User: The target is the S23 ribosomal protein from Mesorhizobium.

Target sequence: MVKAEGYVKRAKDLEVYKRAYVVSLAVHKATLAFPKIEQYALADQLRRSSKGICANLAEGFAKQSHSKAEFGRFISMAIGSCSEVETWISYAFDLEYISQAQRDEWLQSYGQVYGMLVNLRVKLG

Starting minibinder: SKRLTEEQTRQLEELVAYLSRKIDELKAQAAASEDPAEIERLTYQTMDITDDVIVLIFLYGPQ

This is the structural model for those sequences.
Amino acid sequence: MVKAEGYVKRAKDLEVYKRAYVVSLAVHKATLAFPKIEQYALADQLRRSSKGICANLAEGFAKQSHSKAEFGRFISMAIGSCSEVETWISYAFDLEYISQAQRDEWLQSYGQVYGMLVNLRVKLG
Amino acid sequence: SKRLTEEQTRQLEELVAYLSRKIDELKAQAAASEDPAEIERLTYQTMDITDDVIVLIFLYGPQ
Repeated sequence: MVKAEGYVKRAKDLEVYKRAYVVSLAVHKATLAFPKIEQYALADQLRRSSKGICANLAEGFAKQSHSKAEFGRFISMAIGSCSEVETWISYAFDLEYISQAQRDEWLQSYGQVYGMLVNLRVKLG
Repeated sequence: SKRLTEEQTRQLEELVAYLSRKIDELKAQAAASEDPAEIERLTYQTMDITDDVIVLIFLYGPQ
């Protein structure tokens, strides 16, 4: 009988990665219109924190140990990046750099990403 | 690499099979539903379980 071969799984296969990636691109594109002074400040913060979610997930998958604890640590860092980006989105809206529609759409998307990451983290103990 | 015992491998395979059946059940429930809120909830549950399977295979599956 042929046993099923294991699939090599990568971070980009995760549903949570796909959702975080799409919204991070929208954030990056919107920050290009921020005032020049913000390109080194709030816009930079938004780009780094939004992309940090996928970057931490990717780093967790790259570790050869396949350690549950180590992978969980990278999930926790991704959760931190998610919370950070939500903070910067609130500033961007309050400073009038993004519309209310953009704010609501992005916060809804990051709320979903946050919940999915927490669900994964809890199951890793 | 180093690894699960034969018993642990069987347990992993049973768990992945169970979760895969749960995914199929939730998809069928969503397809049968006419309630948009229920469809949305079932869709997110399916995504969460899909990610659970991916993580289980990554952590414990064959290399």

Every structure and binding outcome here is a computational prediction, not a measurement. What do the binder substitutions Y44F and T50K do in round one?

Advisor: Together they are predicted to stabilize the complex, and become the running best. Both sit on the binder's second helix. Y44 touches only the target's Q112, while F44, lacking the hydroxyl, also meets R19 and M116, perhaps a better nonpolar fit. K50, like T50, rests against the target's E15, but brings a complementary charge. The binder's Q63 loses contact with the target's H66. Neither substitution can be credited alone.

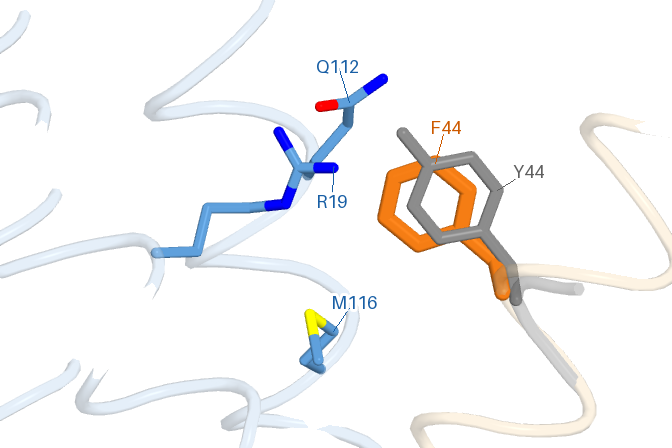
Y44F beside target R19, Q112 and M116, with the old side chain gray, the new one orange and target residues blue. Only one of the repeated predictions is pictured each time, with dashes for its possible hydrogen bonds; some don't hold up in repeat predictions, and the text doesn't count them.

User: What about E13D, M47A and D48L on top of that?

Advisor: The modelled interaction gets stronger, so all three carry forward. L48 trades a hydrogen bond to the target's N119 for packing against M116 and N119, and leucine plausibly suits that methionine better than a charged group does. The smaller A47 keeps the target's E15 but leaves M116, while D13, on the first helix, leaves the target's V2. The binder's D52 now supplies a hydrogen bond to N119.

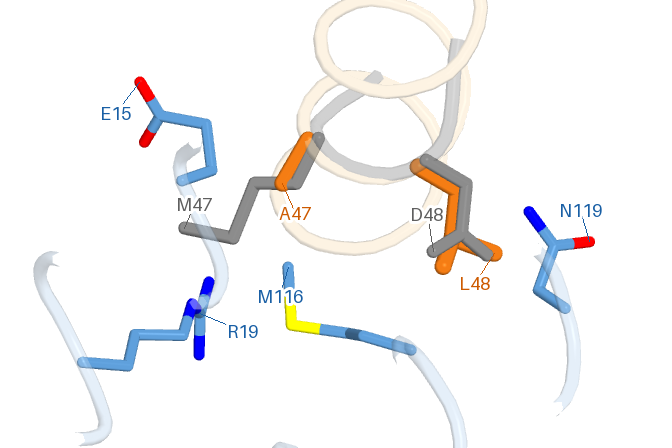
M47A and D48L with target E15, R19, M116 and N119.

User: How do D51E, I57V and F58I fare?

Advisor: They are expected to reduce affinity sharply, and no reliable binding pose emerges. In the running best, D51 hydrogen-bonds to the target's backbone at E15 and V16, I57 touches its A4 and K9, and F58 nestles among its F61, H66 and F71. A longer acid may misplace those bonds, and isoleucine may fill the aromatic cluster poorly.

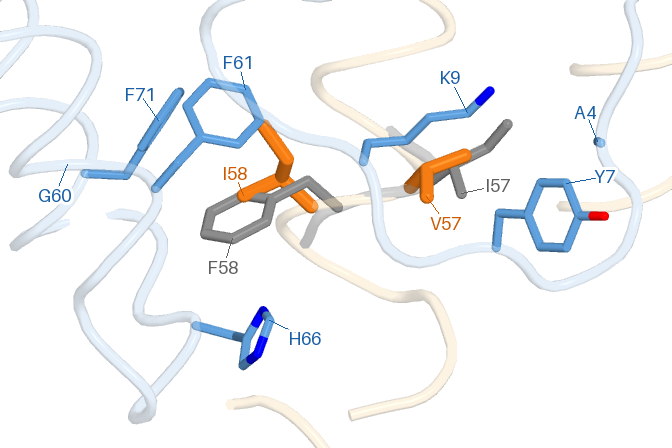
F58I and I57V overlaid on the earlier pose, near target K9, F61, H66 and F71.

User: And R10I with G61A?

Advisor: The predicted effect is negative, so neither is kept. Position 10, on the binder's first helix, has no lasting target contact with either side chain. In the loop, A61 grazes the target's V2, where glycine makes no steady contact. These contacts don't explain the decline.

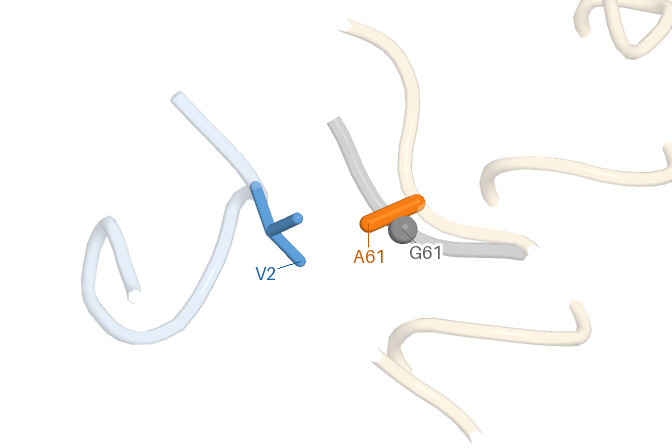
G61A beside target V2.

User: Round five brings K2F and E6D. What happens?

Advisor: This pair is predicted to destabilize the complex and is dropped. Both lie near the binder's N-terminus and neither engages the target before or after, so the interface offers no explanation.

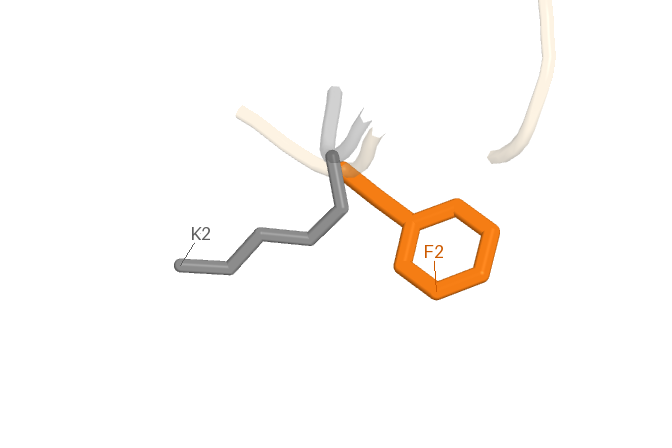
K2F, with no target residue near enough to draw.

User: What comes of L48A, F58Y and Q63S?

Advisor: The modelled interaction gets much weaker, and the running best stands. Y58 keeps phenylalanine's contacts and adds hydrogen bonds to the target's backbone at G60 and K63. However, A48 leaves the target's M116 and only brushes N119, the binder's D52 loses its bond to N119, and S63, at the binder's tail, gives up a bond to the target's H66. Those losses may outweigh the new bonds.

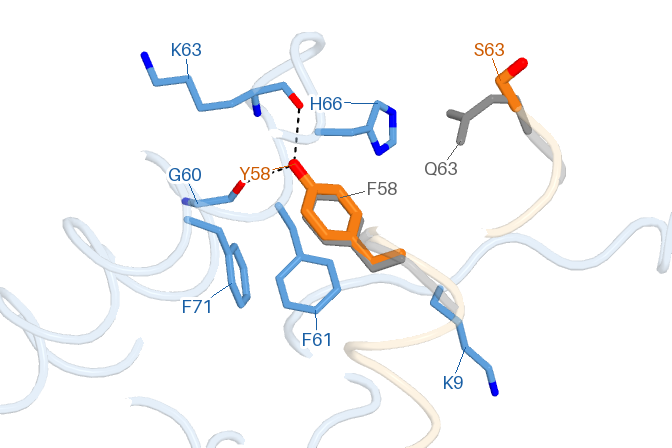
F58Y and Q63S with target G60, F61, K63, H66 and F71.

User: How about R10I, L42K and I49K?

Advisor: These are expected to enhance affinity, and they join the running best. I10 now lies against the target's Y7, where R10 has no steady partner. The binder's T9 and D13 also reach Y7, and that aspartate forms a salt bridge with the target's K9. Positions 42 and 49 on the second helix stay out of the interface, so any effect of the lysines is presumably indirect. R10I makes no such contact in round four, which suggests its value depends on the accompanying changes.

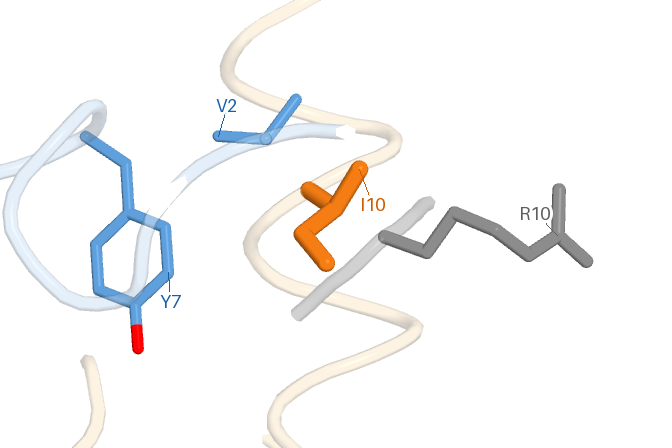
R10I near target V2 and Y7, with the old binder overlaid on the new pose.

User: What do A47H, K50Y and D51V do?

Advisor: Their predicted effect is strongly negative, and the binder can't be placed with confidence. All three positions meet the target's E15 in the running best. Tyrosine gives up the salt bridge K50 makes there, valine's side chain cannot reproduce D51's hydrogen bonds, and histidine needs more room than alanine. Any of these could be responsible.

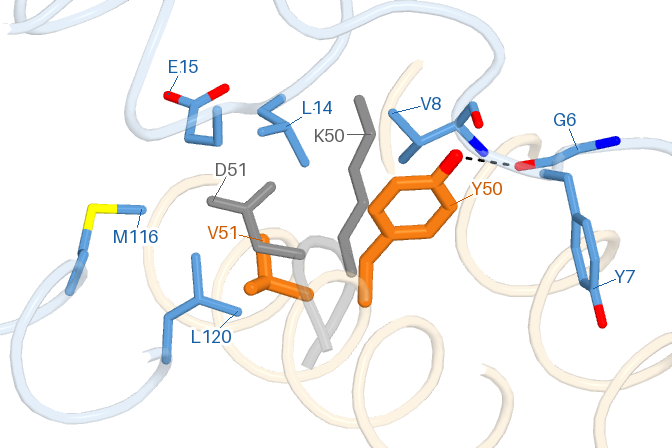
D51V and K50Y with target Y7, L14, E15, M116 and L120.

User: And F44Y, L48K and F58L?

Advisor: Predicted affinity is about unchanged, so the running best stays. Y44 retains the target's Q112 and M116, adding a hydrogen bond to the Q112 backbone. K48 lies against the target's M116 and N119 as leucine does, probably using its long hydrocarbon stem. L58 still meets the target's F61, H66 and F71, though the backbone bond to H66 disappears. Preserved packing may explain the tie, or gains and losses may cancel.

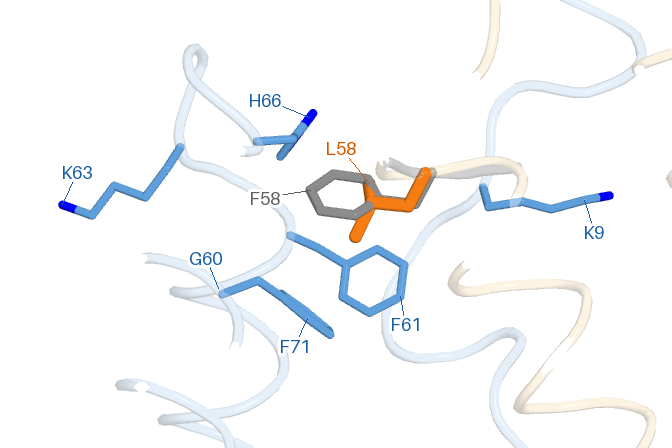
F58L among target F61, H66 and F71.

User: Round ten has D13Q, L48A and K50R. What is the result?

Advisor: They are predicted to destabilize the complex greatly and are discarded. Q13 exchanges the salt bridge with the target's K9 for hydrogen bonds to its G6 and V8 backbone. R50 likewise exchanges the bridge with the target's E15 for a bond to the target's D13 backbone, while staying near its positive K18. A48 only skims the target's M116 and N119. Two lost charge pairs and thinner packing are plausible causes.

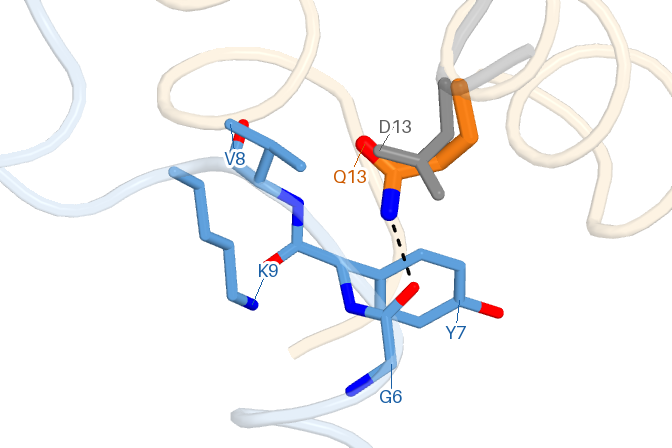
D13Q beside target G6, Y7, V8 and K9.

User: What about K50H, F58V and Y60T?

Advisor: Expected affinity falls steeply, with no dependable pose. Histidine, usually neutral, is a doubtful replacement for K50 opposite the target's E15, and valine probably cannot span the aromatic cluster that F58 occupies. The binder's Y60 only grazes the target's K68, so it has little direct contact to lose.

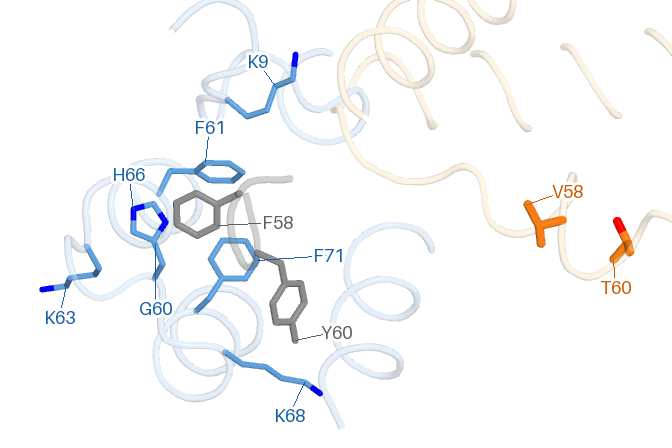
F58V and Y60T overlaid on the earlier pose, near target F61, H66, K68 and F71.

User: How does F44L with F58Q do?

Advisor: The modelled interaction gets far weaker, leaving the binder's placement uncertain. Both substitutions remove rings from the second helix: F44 covers the target's Q112 and M116, and F58 its F61, H66 and F71. Polar glutamine seems ill suited to that aromatic group, though F44L may share the blame.

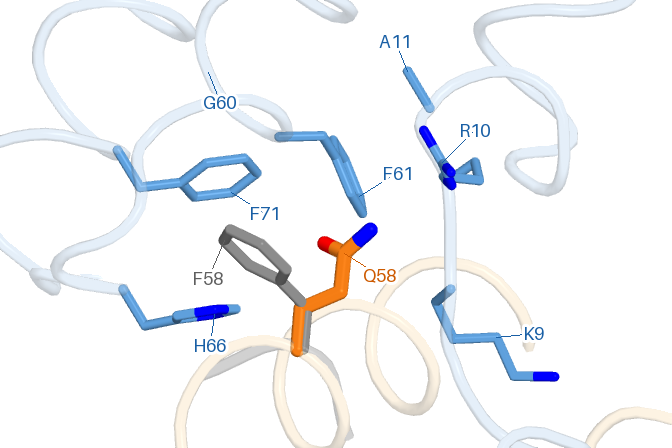
F58Q overlaid on the earlier pose, near target F61, H66 and F71.

User: And D13E, F44Y and K50T?

Advisor: A large negative effect is predicted, without a trustworthy pose. T50 cannot form lysine's salt bridge with the target's E15, the longer E13 may fit poorly against the target's Y7 and K9, and Y44 adds a hydroxyl near the target's Q112. Yet all three residues occur in the starting binder, so their cost seems to depend on the surrounding sequence.

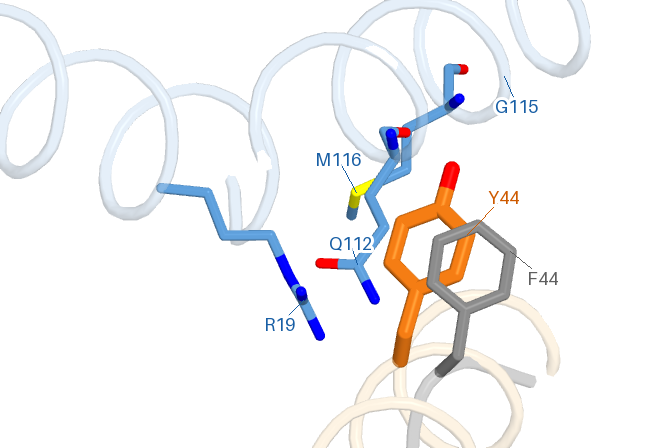
F44Y overlaid on the earlier pose, near target R19, Q112, G115 and M116.

User: What follows from D13E, T46I and L56F?

Advisor: They are expected to reduce affinity and aren't carried forward. E13 loses aspartate's contacts with the target's Y7 and K9, and the binder's T9 and I10 also leave Y7. On the second helix, position 46 remains out of contact and F56 gains only a glancing touch on the target's K123. A loosened first helix is a likely contributor.

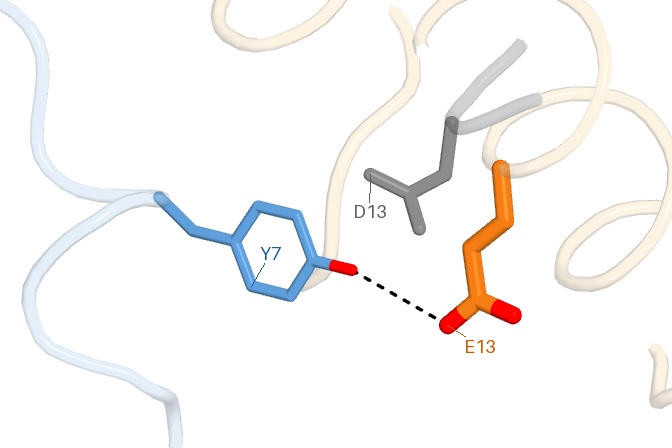
D13E near target Y7, with the old binder overlaid on the new pose.

User: Round fifteen pairs I57F with L59Y. How does it go?

Advisor: The pair is predicted to destabilize the complex severely, and no convincing arrangement appears. In the running best, I57 leans on the target's K9, and L59 on its K68 and F71. Bulkier rings on both sides of the binder's F58 may crowd this end of the helix.

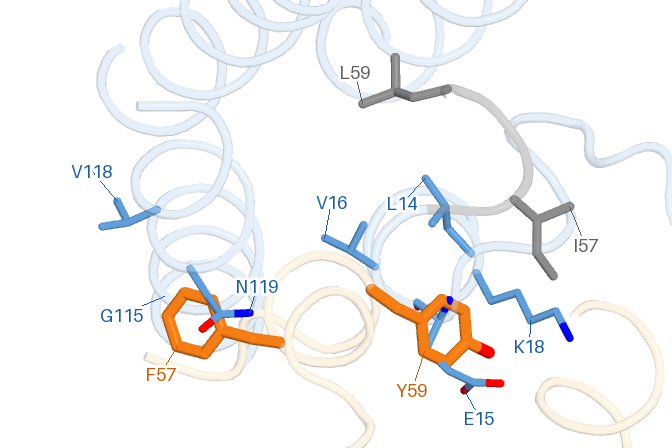
L59Y and I57F overlaid on the earlier pose, with target L14, E15, V16, K18 and N119.

User: What about I23P and I57V?

Advisor: The predicted effect is heavily negative, and the pose is unresolved. I23 touches the target's E15 from the first helix, which proline could distort because it cannot donate a backbone hydrogen bond. V57 shortens the side chain that meets the target's K9. Their contributions can't be separated.

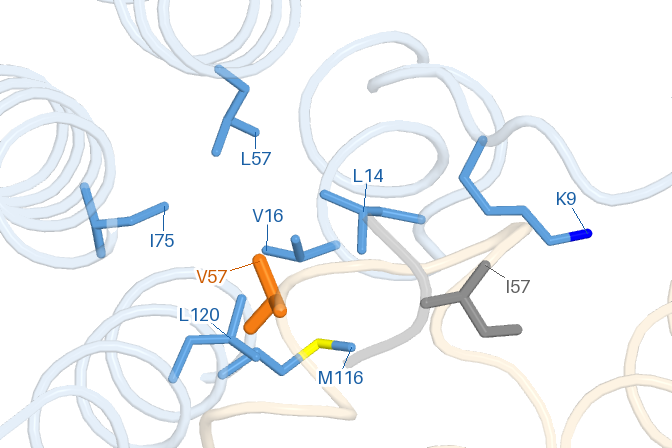
I57V overlaid on the earlier pose, with target K9, L14, V16, M116 and L120.

User: And D13E, F44M and D51L?

Advisor: These are expected to reduce affinity greatly, with no credible pose to inspect. Leucine resembles D51 in shape, but its side chain cannot hydrogen-bond to the target's E15 and V16 backbone. E13 may also disturb the pairing with the target's K9, while M44 replaces a rigid ring against the target's Q112 and M116 with a flexible chain.

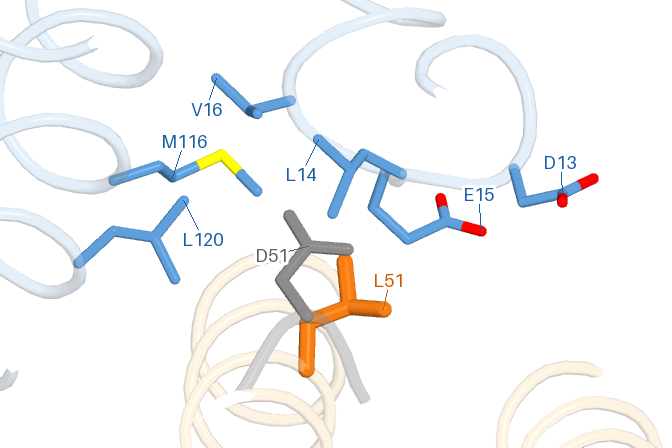
D51L overlaid on the earlier pose, near target L14, E15 and V16.

User: What do K50E and I57L do?

Advisor: The modelled interaction becomes much weaker, and no clear binding mode remains. K50E turns a salt bridge with the target's E15 into a probable repulsion, even though the target's positive K18 is nearby. I57L changes the branching of the side chain against the target's K9, which may also matter.

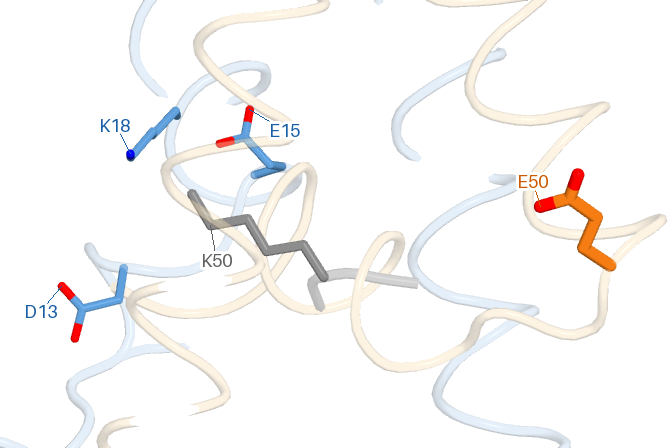
K50E overlaid on the earlier pose, near target D13, E15 and K18.

User: Which design is best overall?

Advisor: It is the running best from round seven: SKRLTEEQTIQLDELVAYLSRKIDELKAQAAASEDPAEIERKTFQTALKKDDVIVLIFLYGPQ

It carries R10I, E13D, L42K, Y44F, M47A, D48L, I49K and T50K. Its modelled interaction is far stronger than the starting binder's, and its interface is predicted with confidence.

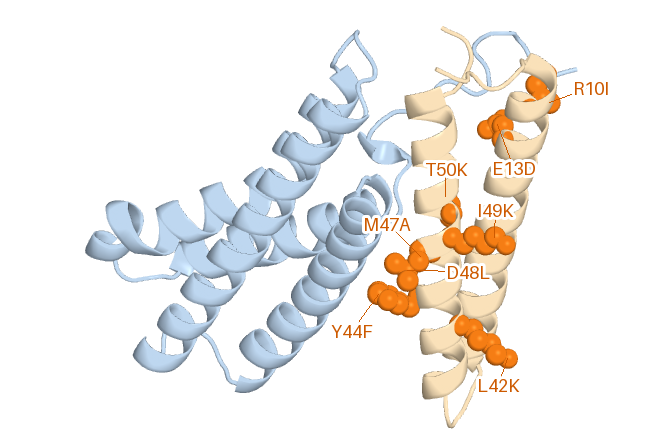
The whole final complex, with the target pale blue, the binder pale orange and side chains that differ from the start as orange spheres.

User: So what does this target want from a binder?

Advisor: Every round changes several residues, so single-position preferences are inferences. The predictions favor a second helix with a polar center: D51 bonding to the target's E15 and V16 backbone, K50 pairing with its E15, and D52 meeting its N119 and K123.

Nonpolar packing flanks that center. On one side, the binder's F44 and L48 cover the target's M116, beside a small A47. On the other, the binder's I54, V55, F58 and L59 gather around the target's F61 and F71, with I57 against its K9. Tyrosine at 44, lysine at 48 and leucine at 58 appear tolerated together. On the first helix, the predictions favor I10 against the target's Y7 and a short acid, D13, paired with its K9.

They disfavor designs that replace the binder's D51 or K50, shrink position 48 to alanine, lengthen D13, or put a beta-branched residue or glutamine at 58. Aromatic rings at both 57 and 59, and proline within the first helix, also accompany much weaker predicted binding.